Interviewer: What is the target, and where does the binder sit?

Designer: It is a GntR-type helix-turn-helix domain-containing protein from Bacteroidota. The site spans helices and neighboring strands and loops, with a hydrophobic patch bordered by charged side chains.

Interviewer: The target sequence is: MDFKTNKPIYQQIVDFCFSKILTHEWTADERIVSVRELSTQLAVNSRTVLKAYEYLQAEDIIYPERGMGFYLSKDAMKKVMKIQKKEFFENQLADLFNIMDLLGISMDEITERYNKLKNSSS

The starting 73-residue minibinder is: SMNPLEERLDDLADRYEDAISNGGDLSDLRREARQLRRDAINDPDQPAIEDTLNILDAFGEAYEKADDDAASQ

This is the structural model for those sequences.
Amino acid sequence: MDFKTNKPIYQQIVDFCFSKILTHEWTADERIVSVRELSTQLAVNSRTVLKAYEYLQAEDIIYPERGMGFYLSKDAMKKVMKIQKKEFFENQLADLFNIMDLLGISMDEITERYNKLKNSSS
Amino acid sequence: SMNPLEERLDDLADRYEDAISNGGDLSDLRREARQLRRDAINDPDQPAIEDTLNILDAFGEAYEKADDDAASQ
Repeated sequence: MDFKTNKPIYQQIVDFCFSKILTHEWTADERIVSVRELSTQLAVNSRTVLKAYEYLQAEDIIYPERGMGFYLSKDAMKKVMKIQKKEFFENQLADLFNIMDLLGISMDEITERYNKLKNSSS
Repeated sequence: SMNPLEERLDDLADRYEDAISNGGDLSDLRREARQLRRDAINDPDQPAIEDTLNILDAFGEAYEKADDDAASQ
């Protein structure tokens, strides 16, 4: 029995980039960090960062600008939110419901914990 | 392992990014990519090397398309 969820390193780098976009640390139509700079920052092989950036480019989240490097697309936030919501509902939520069923956790308990978390942010 | 083809691949990837950042021509890089793909045919790491070369090709195509769009403005 294997409890370990293996996510490829390049996908973890994609999630890091999604986080930068969702928190507005990367801004639409501005240059983003280079492959070399990010590989140094994260201490990962630059080929792995390159694979992550290719995924982002294939989704039209980033684009190359000749002589300027990579830029964040105008619609990047919208696209990232769509991707992340789809992943949440199709995979993360499904896994959560399975675990809740196994452990006997109710939606009422989830609601209580969610409300407690929201109140702690004030 | 000390695989010189993987070292060439890393150098090629760095030079691709440099070209994107500095506006360089991709002709020499595309030629080197074709040579590396050929040299890697019998290498045990060929599938991983080819995967990276395909990624660089996709960046090169996007780079050339961005230039064409700018020129048509």

How do they meet?

Designer: On binder helix 1, Glu6 and Asp10 pair with target Arg47, while Glu17 and Ile20 hydrogen-bond to the target's backbone. Helix 3 lays Ile55, Leu56 and Phe59 against target Leu50. All structures and binding changes here are computed, not measured.

Interviewer: What comes of the binder mutations p.Asp10Tyr, p.Ala19Thr and p.Asp67Tyr?

Designer: The calculation disfavors this candidate against the start. Binder Asp10 and Asp67 originally form salt bridges with target Arg47 and Arg66, while Ala19 grazes target Gly67. The candidate has no reliable pose, but losing both charges plausibly hurts.

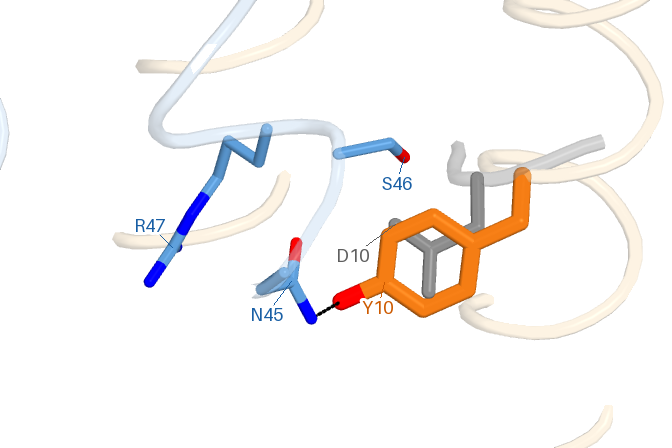
Binder p.Asp10Tyr is shown near target Asn45, Ser46 and Arg47, with the old side chain gray, the new one orange and target residues blue. Dashes in these pictures mark polar contacts in a single prediction; the text counts only contacts that most of the models share.

Interviewer: And p.Asp10Tyr with p.Asp18Glu and p.Ala62Asp?

Designer: That is also disfavored, so the start remains the running best. It removes an acidic partner of target Arg47, lengthens the partner of target Arg36, and puts a charge where alanine rests on target Pro64. The new contacts are too uncertain to assign blame.

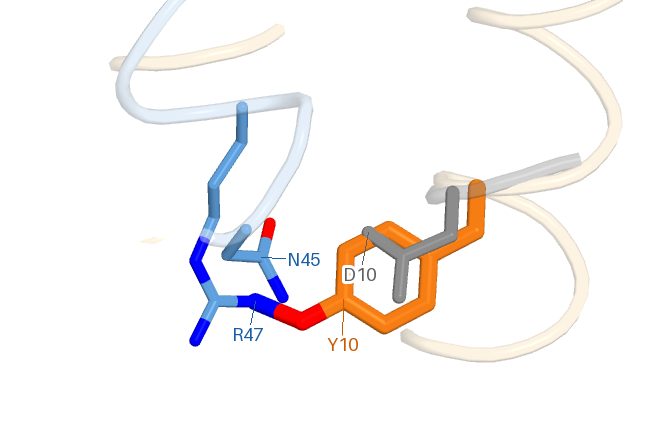
Binder p.Asp10Tyr is shown with target Asn45 and Arg47.

Interviewer: What about p.Glu17Asp, p.Ile20Val and p.Phe59Leu?

Designer: Strongly favored by the calculation, this becomes the running best. On binder helix 1, the shorter Asp17 keeps the hydrogen bonds to the backbone of target Val35 and Arg36 and adds a salt bridge to that arginine. Binder Val20 retains backbone bonds to target Gly67 and Met68, adds one to Gly69, and reaches Pro64.

On helix 3, Leu59 gives up target Tyr53 and Phe70, but binder Tyr16 now meets target Leu50 and Phe70. Smaller side chains may let the helices settle closer, though no single mutation can take the credit.

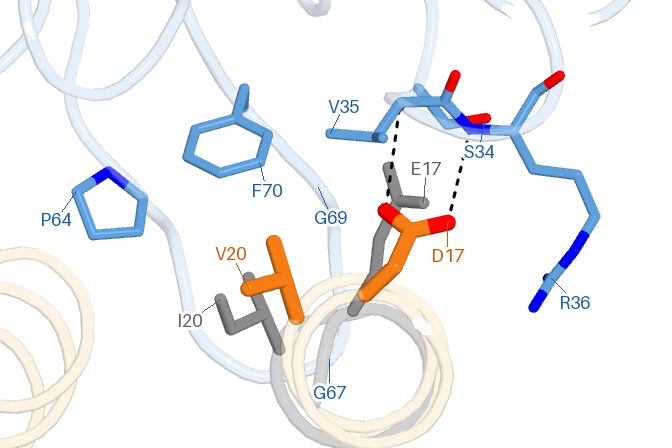
Binder p.Ile20Val and p.Glu17Asp are shown with target Val35, Arg36, Pro64, Gly69 and Phe70.

Interviewer: How do p.Tyr16Phe, p.Asp18Glu, p.Asp51Glu and p.Asp67Glu fare?

Designer: They are favored, and all carry forward. Binder Glu51 forms a salt bridge with target Lys51, where Asp51 in the preceding design has no stable contact, so the extra reach may help. Binder Phe16 keeps target Leu50 but loses Phe70, Glu18 loses the bridge to target Arg36, and Glu67 preserves the one to target Arg66.

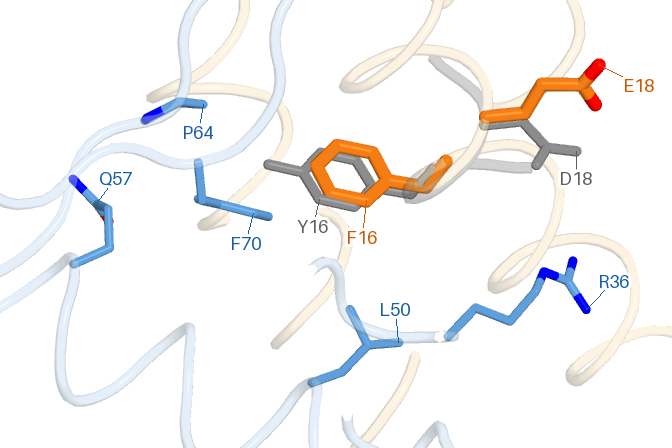
Binder p.Tyr16Phe and p.Asp18Glu are shown with target Arg36, Leu50 and Phe70.

Interviewer: What happens with p.Val20Ile, p.Glu51Asn, p.Ala62Pro and p.Tyr63Asp?

Designer: The calculation strongly disfavors them and yields no dependable pose. In the running best, these positions meet target Gly69, Lys51, Pro64 and Arg66, respectively, among others. Asparagine cannot keep the salt bridge, and proline may distort helix 3.

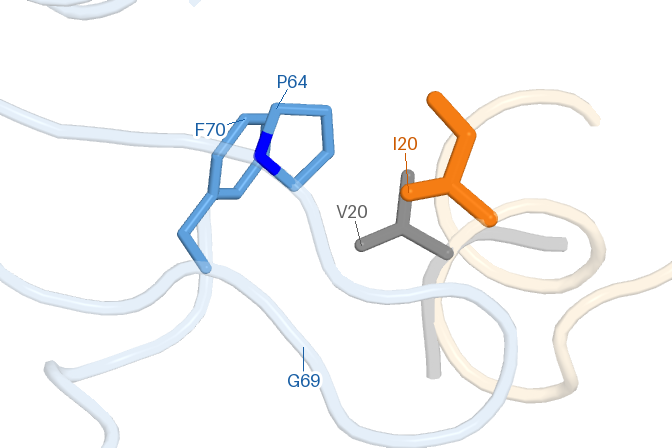
Binder p.Val20Ile is laid onto the earlier pose beside target Pro64, Gly69 and Phe70.

Interviewer: And p.Ala58Leu, p.Tyr63Glu and p.Ala66Ile?

Designer: This candidate is strongly disfavored. Binder Ala58 sits against target Glu54 and Ala66 skims target Pro64, so larger residues might crowd the interface. The binder's Tyr63 ring, which rests on target Arg66, also goes. Without a trustworthy pose, these explanations stay tentative.

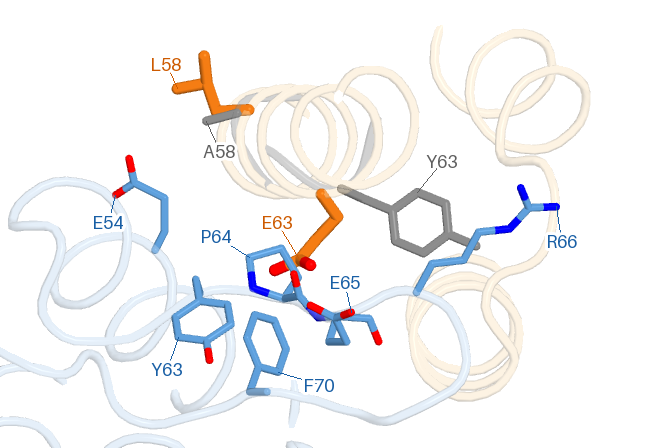
Binder p.Ala58Leu and p.Tyr63Glu are laid onto the earlier pose near target Glu54, Pro64 and Arg66.

Interviewer: What do p.Asp10Thr, p.Phe16Ile and p.Glu51Ile do?

Designer: They are disfavored by a wide margin. They remove acids paired with target Arg47 and Lys51, along with the ring against target Leu50. Poorer charge matching is a reasonable guess, but the new side chains cannot be placed reliably.

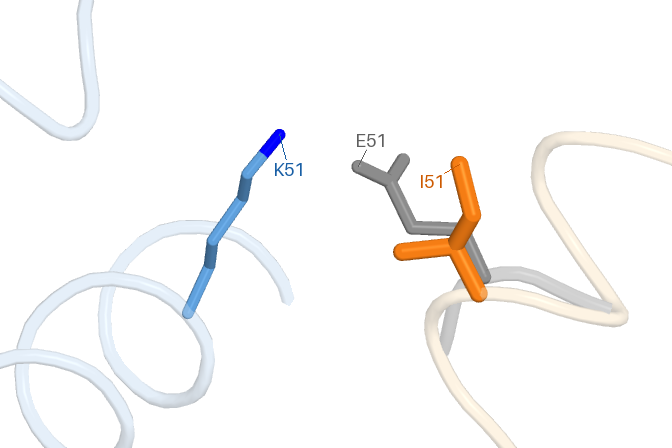
Binder p.Glu51Ile is laid onto the earlier pose beside target Lys51.

Interviewer: How about p.Phe16Ser, p.Ala58Thr and p.Leu59Gln?

Designer: The calculation heavily disfavors these. The original binder residues together cover target Leu50, Glu54, Gln57 and Phe70. Polar replacements probably suit that partly hydrophobic surface less well, although their arrangement is unresolved.

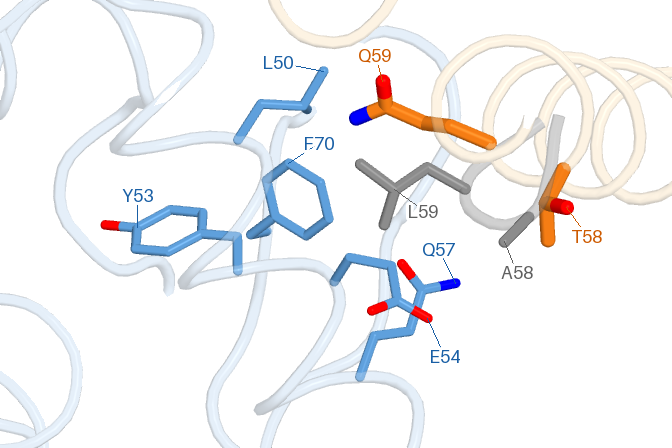
Binder p.Leu59Gln and p.Ala58Thr are shown with target Leu50, Glu54, Gln57 and Phe70.

Interviewer: What of p.Asp10His, p.Asp14Glu, p.Phe16Gln and p.Leu59Ile?

Designer: The combination is strongly disfavored. Binder His10 loses the bridge to target Arg47, and Gln16 leaves target Leu50. Binder Glu14 gains a bridge to target Arg36, and Ile59 trades target Gln57 for Leu50, but these apparently do not compensate.

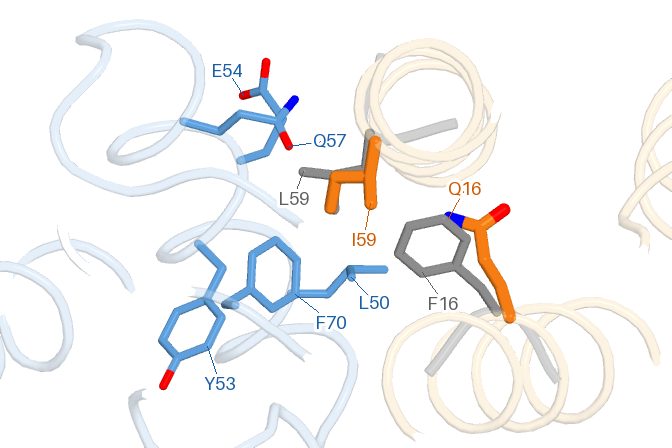
Binder p.Leu59Ile and p.Phe16Gln are shown with target Leu50, Glu54, Gln57 and Phe70.

Interviewer: And p.Asp10Glu, p.Val20Leu and p.Ser21Lys?

Designer: Again the calculation strongly disfavors the candidate. Binder Glu10 still pairs with target Arg47, but Leu20 loses the backbone bond to target Gly69. Binder Lys21 brings a positive charge near target Arg36, whose backbone bond with binder Asp17 disappears. Repulsion and a poorer fit at the loop may both contribute.

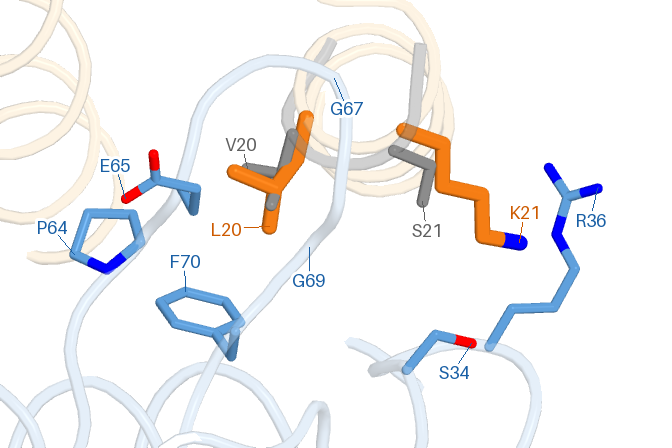
Binder p.Val20Leu and p.Ser21Lys are shown with target Arg36, Pro64, Gly69 and Phe70.

Interviewer: What comes of p.Ala13Ile, p.Glu18Asp and p.Glu61Ser?

Designer: This candidate is favored and becomes the running best. On helix 1, Ala13 only brushes target Leu50, whereas Ile13 lies against both Leu50 and Arg47, plausibly filling spare space with hydrophobic bulk. Binder Asp17 also gains a hydrogen bond to target Ser34, while Val20 and Leu59 regain target Pro64 and Leu50. Binder positions 18 and 61 make no lasting contact before or after, so Ile13 is the likeliest contributor, though it is not tested alone.

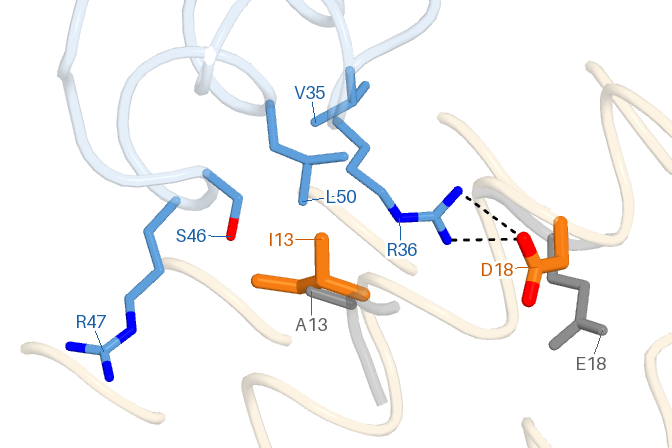
Binder p.Ala13Ile and p.Glu18Asp are shown with target Arg36, Arg47 and Leu50.

Interviewer: How do p.Asp17Met, p.Glu51Gln and p.Ala66Tyr compare?

Designer: They are strongly disfavored. Binder Met17 touches target Val35 and Leu50 but loses aspartate's hydrogen bonds, and Gln51 loses the bridge to target Lys51. Binder Tyr66 gains contacts with the target's Tyr63, Pro64 and Glu65, seemingly too little to offset those polar losses.

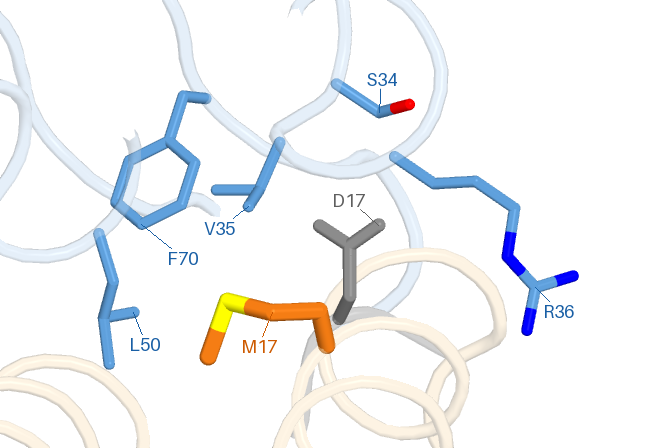
Binder p.Asp17Met is shown with target Ser34, Val35, Arg36 and Leu50.

Interviewer: What about p.Val20Trp, p.Ala66Phe and p.Asp69Leu?

Designer: The calculation disfavors them sharply. Binder Trp20 reaches target Leu50 and Phe70 but forfeits the backbone bonds to target Gly67, Met68 and Gly69, suggesting that its bulk holds the loop away. Binder Phe66 only grazes target Pro64, and Leu69, like the aspartate it replaces, makes no stable contact.

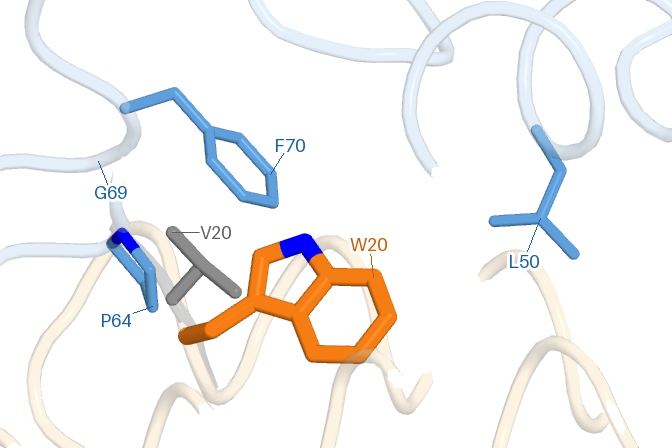
Binder p.Val20Trp is shown with target Leu50, Pro64, Gly69 and Phe70.

Interviewer: And p.Asp17Glu, p.Val20Leu, p.Ile55Ala and p.Leu59Phe?

Designer: That set is disfavored. Binder Glu17 loses the hydrogen bond to target Ser34, Leu20 loses the backbone bond to target Gly69, and Ala55 no longer reaches target Lys51. Binder Phe59 adds target Tyr53 and Phe70, so broader contact at one position need not improve the whole design.

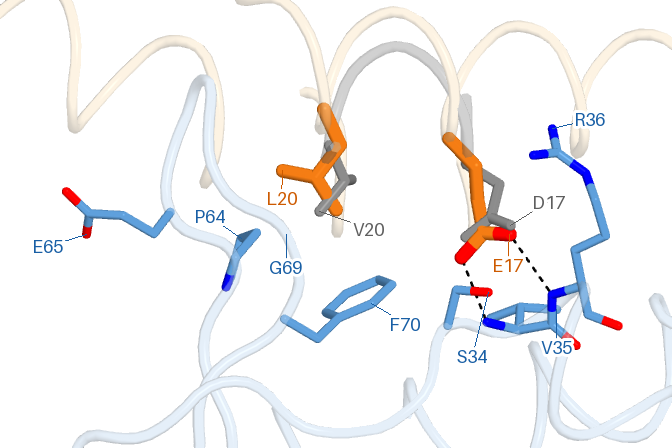
Binder p.Val20Leu and p.Asp17Glu are shown with target Ser34, Val35, Arg36, Gly69 and Phe70.

Interviewer: What happens with p.Asp18Glu, p.Glu51Asp and p.Thr52Asp?

Designer: The calculation is essentially indifferent, and the running best stays. Binder Asp52 turns threonine's contact with target Arg47 into a salt bridge, but binder Asp10 loses its own bridge there. Binder Asp51 lets go of target Lys51, and Glu18 scarcely reaches target Arg36. Gains and losses may cancel.

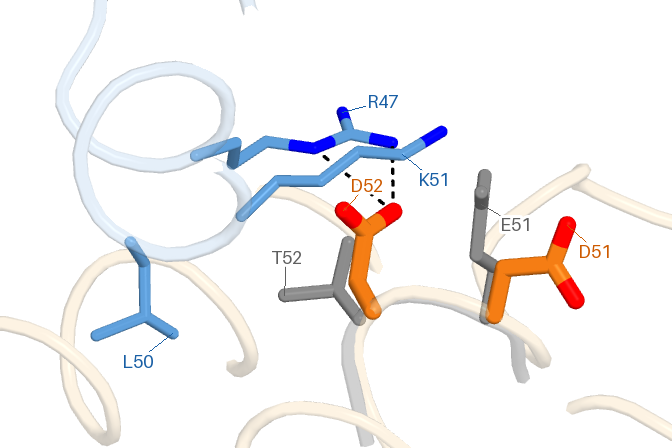
Binder p.Thr52Asp and p.Glu51Asp are shown with target Arg47, Leu50 and Lys51.

Interviewer: How about p.Ile13Leu, p.Asn22Asp and p.Glu51Lys?

Designer: These are strongly disfavored. Binder Leu13 keeps target Arg47 and Leu50 and adds Ser46, while position 22 stays marginally in touch with target Gly67. The charge reversal at binder position 51 removes the bridge to target Lys51, making it a plausible culprit.

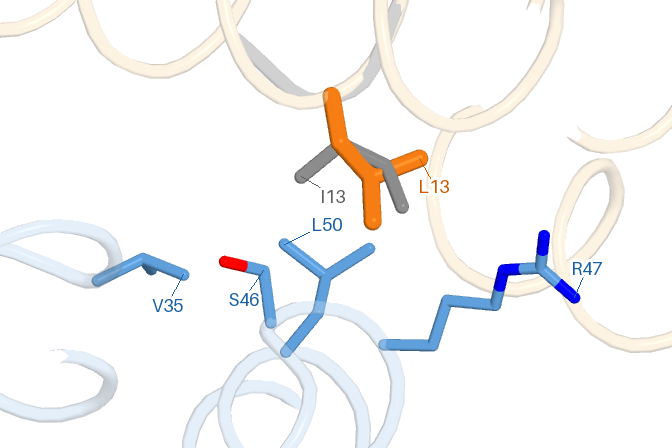
Binder p.Ile13Leu is shown with target Val35, Ser46, Arg47 and Leu50.

Interviewer: Which design is best overall?

Designer: The candidate that introduces Ile13, which the calculation strongly favors over the start and models with a confident interface. It carries p.Ala13Ile, p.Tyr16Phe, p.Glu17Asp, p.Ile20Val, p.Asp51Glu, p.Phe59Leu, p.Glu61Ser and p.Asp67Glu, with position 18 back to aspartate.

Its sequence is: SMNPLEERLDDLIDRFDDAVSNGGDLSDLRREARQLRRDAINDPDQPAIEETLNILDALGSAYEKAEDDAASQ

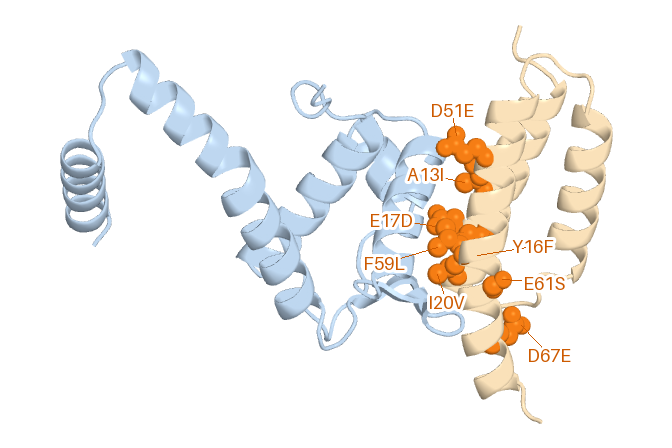
The whole final complex is shown with the target pale blue, the binder pale orange and side chains that differ from the start as orange spheres.

Interviewer: So what does this target want from a binder?

Designer: Since the mutations come in groups, each preference is an inference. The predictions favor a hydrophobic center, with binder Ile13, Ile55, Leu56 and Leu59 around target Leu50 and the small Ala58 and Ala62 alongside. They favor a short acid at binder position 17, hydrogen-bonding to target Ser34 through Arg36, and a compact valine at 20, whose backbone meets target Gly67 through Gly69. Acids suit the rim: binder Glu6 and Asp10 for target Arg47, Asp14 for target Arg36, and Glu51 for target Lys51.

The predictions disfavor combinations that enlarge binder position 20, remove the acid at 10, 17 or 51, put serine or glutamine at 16 or glutamine at 59, introduce proline into helix 3, or bring lysine toward the target's positive rim.